Side-chain substitutions in a minibinder for an Aphanomyces CTLH domain-containing protein

The binder covered a mostly helical surface of this Aphanomyces CTLH domain-containing protein, where a largely nonpolar patch lay beside several basic side chains and a pair of tyrosines.

Target sequence: MLDDAEVIAENERALAAFAEGDRTAEALASHPALERILRQIHEVGILYYDWALVKVVVLAKVHAAIAAYDAVGPSTMPEEIDRTELFNIIQMRPSPPFTLQRLIEVLHHPTRYYRQSSKFLNAVHKLFEVSSAADTDDPRNPRLAISRRHRHNPSLRHLID

Starting minibinder, 80 residues: MIESELDIKKMNLNQLYQALRSSLEAFGIDDDNPSEDDEDLMDEIYVKVFSQYKKVDKVTLILYKDGDKKDFKIIPKNEQ

A model of the two together, with the target as the first chain:
Amino acid sequence: MLDDAEVIAENERALAAFAEGDRTAEALASHPALERILRQIHEVGILYYDWALVKVVVLAKVHAAIAAYDAVGPSTMPEEIDRTELFNIIQMRPSPPFTLQRLIEVLHHPTRYYRQSSKFLNAVHKLFEVSSAADTDDPRNPRLAISRRHRHNPSLRHLID
Amino acid sequence: MIESELDIKKMNLNQLYQALRSSLEAFGIDDDNPSEDDEDLMDEIYVKVFSQYKKVDKVTLILYKDGDKKDFKIIPKNEQ
Repeated sequence: MLDDAEVIAENERALAAFAEGDRTAEALASHPALERILRQIHEVGILYYDWALVKVVVLAKVHAAIAAYDAVGPSTMPEEIDRTELFNIIQMRPSPPFTLQRLIEVLHHPTRYYRQSSKFLNAVHKLFEVSSAADTDDPRNPRLAISRRHRHNPSLRHLID
Repeated sequence: MIESELDIKKMNLNQLYQALRSSLEAFGIDDDNPSEDDEDLMDEIYVKVFSQYKKVDKVTLILYKDGDKKDFKIIPKNEQ
């Protein structure tokens, strides 16, 4: 349960361990807690964790999706966004976009939603073009979280209450 | 045609996400297994609606069919 401080701390350690390790798509399979963490964020819309750590998992999942597209065969559509440019856009993003829940949804089964890598890359790029308000909508803002949840984790900031 | 008035000034991001998913489902878009054309529509709708968050007070989302094609319109509004 995400309002359990012990579970949140354990999940933060799992995120930190992944960030300090290989950060690869293959390494995701060795860390089943990361998929659970992303699924929980998608379900409730509360980040709970430092974006810097979650961003590493997002990057790994984008790499995994691209590898899956490449494994299926050559694309029939040219890619409009450079892959390295997209990785840099995500890496340099200081806060999650307002579209975070949609982003996680797209990353769950990308080849089911998009038949070609060009569409997938454009979709992810567009989601990161959506702004976020750093101070008032930062998931680390405890004022919004505390005022909206009776027994939720008081040590957490929320994306929005 | 589905018309949803989203009072986004009073919503958090999860409430907006869930309201948008509900509107899409009511219109007949299967969020878990969309068709390829519905995927493109969903991409545009999520981006355009969420781009209004914290910029306007309300967004009216209109989902309609133009012949066999599904389409949408958003009408942002600031209450003065």

At the outset, the binder's first helix met target H42, V44 and Q101, while its second ran from target Y113 and K119, past R102, to V130 and F98. Each step altered the template, meaning the best design up to that point. All structures and binding outcomes described here were computed, and none was measured.

Step 1. D32->E was predicted to be strongly deleterious. In the loop between the binder's helices, aspartate had only grazed target R112 and Y113. The longer glutamate made a salt bridge and a backbone hydrogen bond with R112 but approached the target's acidic E105, and binder N14 and Y17 lost some packing. In this template, those costs may have outweighed the new bonds.

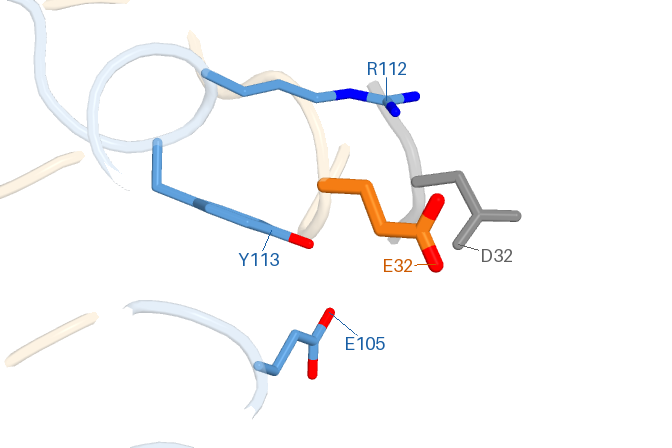
D32->E is shown near target E105, R112 and Y113, with the old side chain gray, the new one orange and target residues blue. Each close-up shows one of several predicted models, with close polar atoms joined by dashes; the description keeps to bonds found in a majority of the models.

Step 2. With K55->Y, computed binding went down sharply. The lysine, in the loop after the second helix, had made only faint contact with target S131, yet the variant could not be placed reliably on the target. So small a contact did not explain the loss.

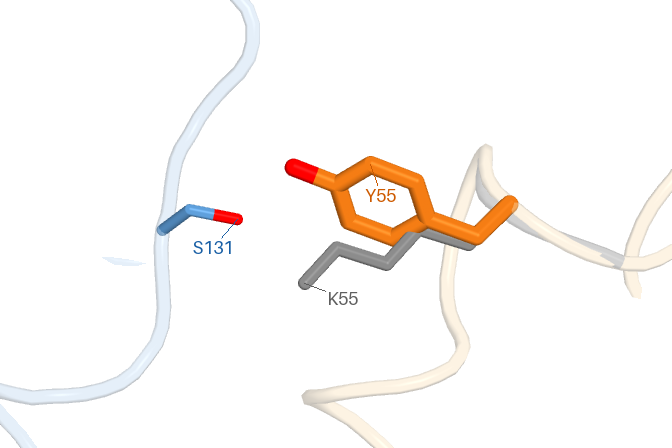
K55->Y is overlaid on the template's pose beside target S131.

Step 3. Y46->D was predicted to impair binding severely. This second-helix tyrosine had rested against target R102, and its replacement left no convincing complex. Although aspartate complements arginine in charge, it was probably too short to replace the broad surface of the ring.

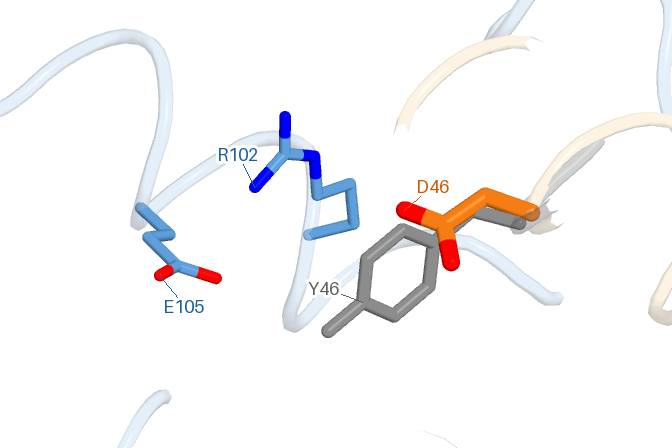
Y46->D is laid onto the template's pose near target R102 and E105.

Step 4. P34->W was predicted to be beneficial. Both residues lay against target Y113 from the loop between the helices, and the larger indole may have offered the tyrosine more surface. The substitution entered the template.

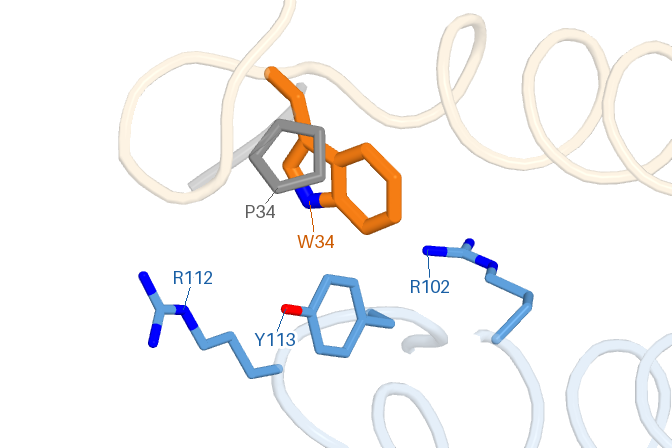
P34->W appears with target R102, R112 and Y113.

Step 5. For D32->H + S51->T + Y53->I, computed binding went down. Binder position 32 still had no stable partner, and position 51 still only brushed target V130. Isoleucine at 53 kept the tyrosine's contact with target F98 and added R140. Elsewhere, binder R21 paired with target E105 but neared the like-charged R102, and binder N14, Y17 and W34 lost packing. No single substitution could be blamed, and none was kept.

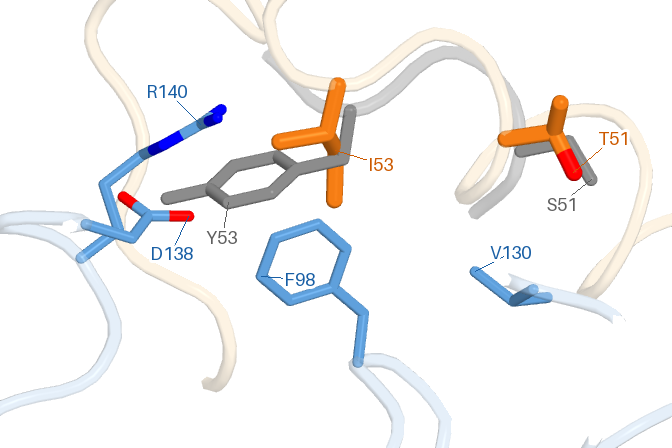
Y53->I and S51->T are shown with target F98, V130 and R140.

Step 6. N14->E was predicted to be highly deleterious. From the first helix, asparagine had fitted against target V44 and G45 and hydrogen-bonded to Q101. The variant had no dependable binding mode. Glutamate is longer, is charged and lacks the amide's hydrogen-bond donor, any of which might have spoiled that fit.

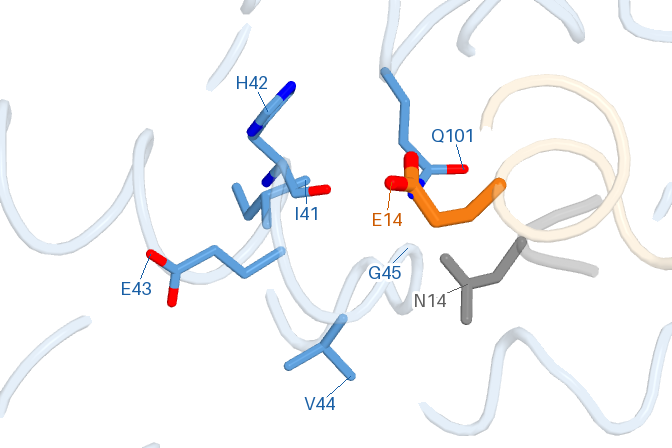
N14->E is superposed on the template's pose among target V44, G45 and Q101.

Step 7. N12->T was predicted to improve binding. The loop asparagine had leaned on target R140, whereas threonine made no lasting target contact. Farther away, binder E39 gained a hydrogen bond to the backbone of target R115. The benefit may have been indirect, perhaps through the shape of the loop entering the first helix. T12 was carried forward with W34.

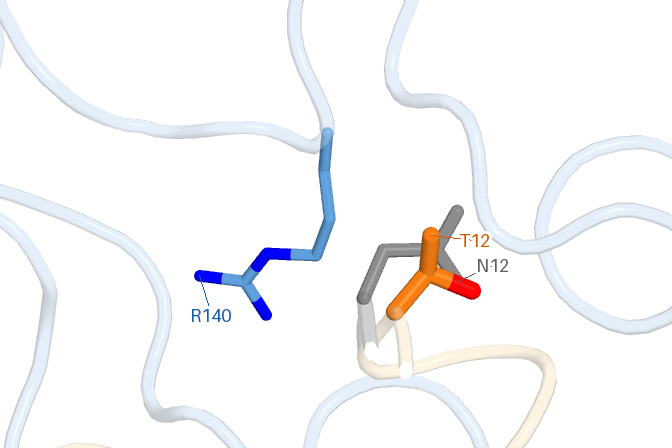
N12->T is shown beside target R140.

Step 8. D31->I sent computed binding steeply down. In the current template, this loop aspartate lay against target R112 and hydrogen-bonded to Y113. Isoleucine offers neither a negative charge nor a side-chain hydrogen bond, which may be why no well-defined complex emerged.

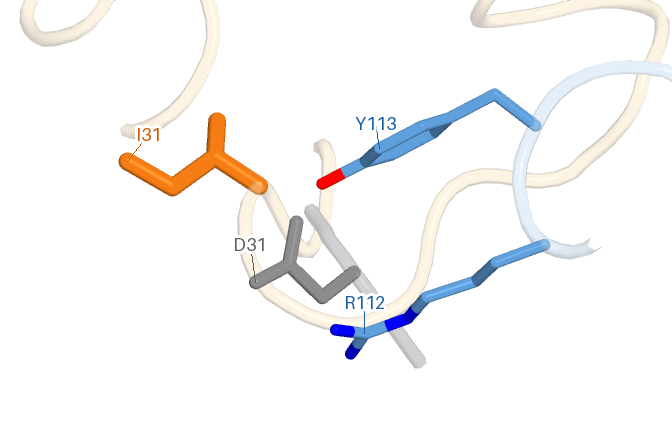
D31->I is overlaid on the template's pose by target R112 and Y113.

Step 9. S51->W was predicted to impair binding greatly. Serine, late in the second helix, had scarcely reached target V130, and with tryptophan the binder's placement became uncertain. Crowding by the bulky ring was possible, though the contacts did not establish it.

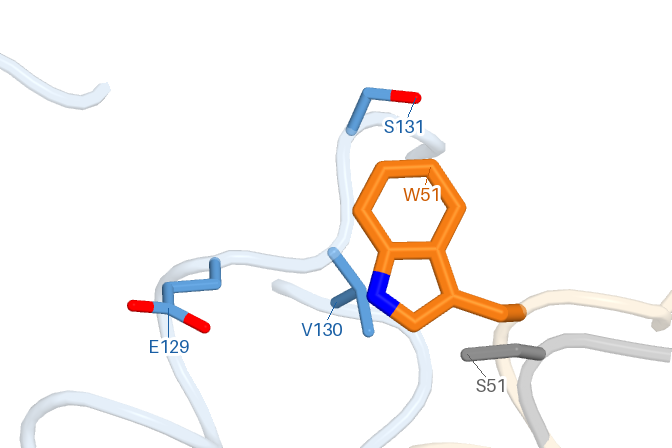
S51->W appears with target E129, V130 and S131.

Step 10. D32->E, now on the template carrying T12 and W34, was predicted to be neutral. Aspartate had skimmed target R112, and glutamate found no consistent partner, so the template stayed unchanged. The contrast with step 1 suggested that this substitution's effect depended on the rest of the binder.

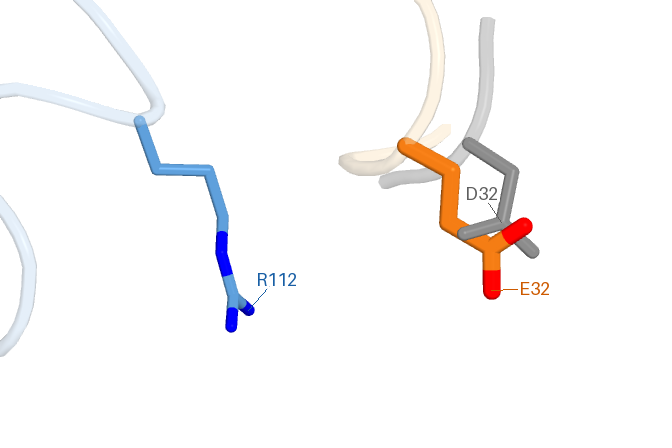
D32->E is shown next to target R112.

Step 11. D31->V + V47->A + K54->L was predicted to be very deleterious. Binder D31 had engaged target R112 and Y113, the second helix's V47 had nestled against target K126, L127 and V130, and binder K54 had lightly touched target F98 and D137. The variant could not be positioned with confidence. Losing a polar contact and trimming a nonpolar one were both plausible causes, but their shares could not be separated.

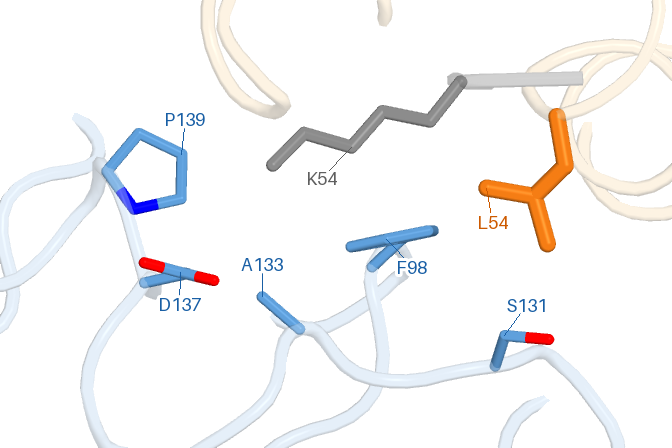
K54->L is laid onto the template's pose near target F98 and D137.

Step 12. After K54->Y, computed binding went far down. Unlike the loosely engaged lysine, tyrosine pressed against target F98, D135 and D138 and hydrogen-bonded to D138. Binder I8 and L13 also gained contacts, with target R140 and N141 respectively. However, binder W34 and E39 lost their hydrogen bonds to the target backbone at Y113 and R115. Gains at one end of the interface may have come at the other's expense.

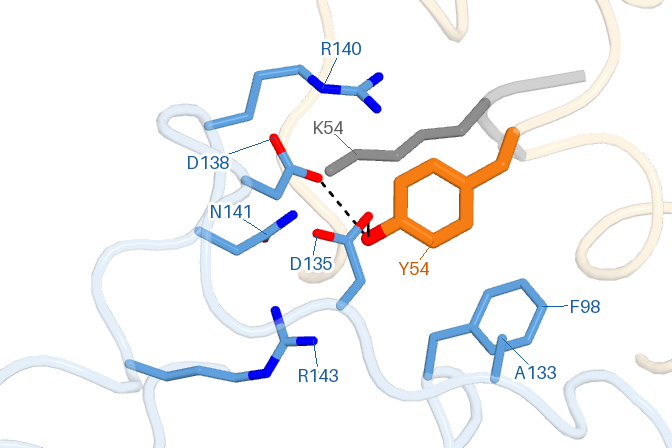
K54->Y is shown among target F98, D135, D138, R140 and N141.

Step 13. K55->N was predicted to impair binding markedly. As in step 2, a lysine with only a glancing contact to target S131 was replaced, and no credible complex remained. Two such different replacements faring alike hinted that the lysine's charge or structural role mattered, although the contacts gave no explanation.

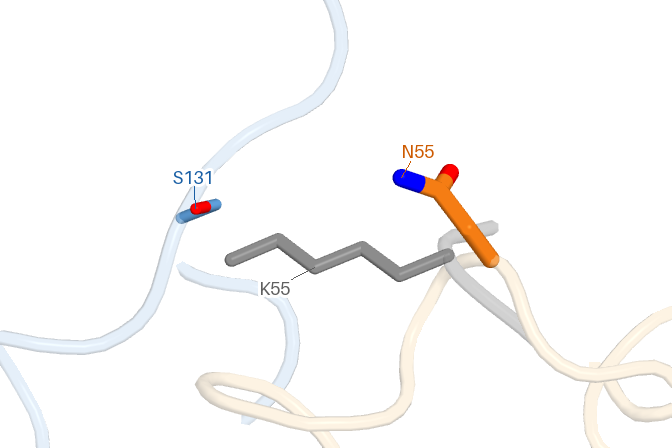
K55->N is superposed on the template's pose beside target S131.

Step 14. Y17->R was predicted to be strongly deleterious. The first-helix tyrosine had hydrogen-bonded to target H42 and E105 while lying against H42, Q101 and R102. Arginine kept only the packing with H42 and Q101. Binder N14 and D31 also lost contacts, although E36 gained some. A flexible cation was probably a poor substitute for a rigid, hydroxyl-tipped ring beside the target's positive R102.

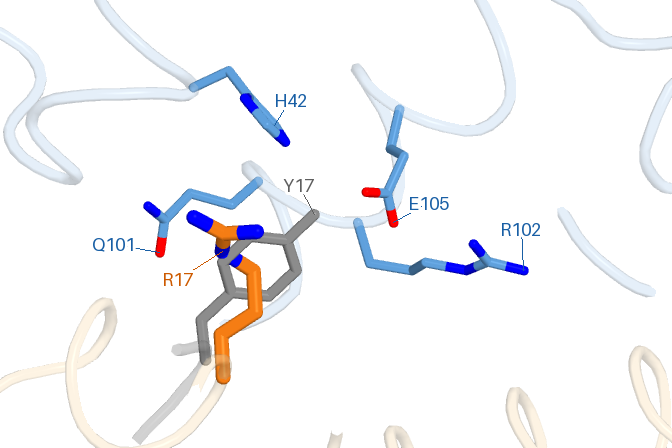
Y17->R appears with target H42, Q101, R102 and E105.

Step 15. With D32->E + W34->P + E39->S, computed binding went up. Binder E32 turned a marginal contact with target R112 into a salt bridge. The restored proline gave up tryptophan's hydrogen bond to the target Y113 backbone but sat against both R112 and Y113. In the second helix, S39 traded glutamate's bond to the target R115 backbone for hydrogen bonds with Y113 and Y114, and touched both tyrosines, while binder E36 took over the R115 bond. The smaller serine may have let this region settle closer, but no substitution could be credited alone. All three were kept.

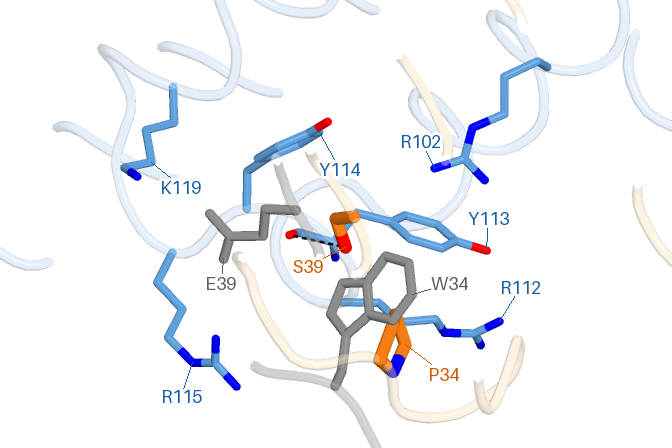
E39->S and W34->P are shown with target R112, Y113, Y114 and R115.

The design from step 15 was the best overall, with predicted binding far above that of the start. It differed from the start by N12->T + D32->E + E39->S.

Final sequence: MIESELDIKKMTLNQLYQALRSSLEAFGIDDENPSEDDSDLMDEIYVKVFSQYKKVDKVTLILYKDGDKKDFKIIPKNEQ

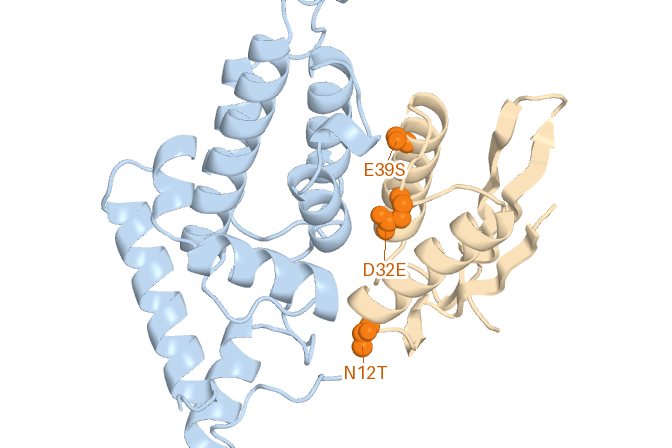
The final complex is shown with the target pale blue, the binder pale orange and side chains that differ from the start as orange spheres.

Taken together, the predictions favored a binder with a small neutral amide at 14, for target V44 and Q101, and tyrosines at 17 and 46 against target R102. Binder L13, F50 and Y53 covered target F98, and binder V47 met target L127 and V130, suggesting a need for nonpolar surface, although none of these was varied alone. Binder acids E32, D40, D43 and E44 paired with target R112, K119, R102 and K126, respectively. Threonine was preferred at binder position 12, and serine at 39 in combination with E32 and P34. On the binder, the predictions argued against acids at 14 or 46, arginine at 17, a branched nonpolar residue at 31, large aromatics at 51 or 54, and replacing K55.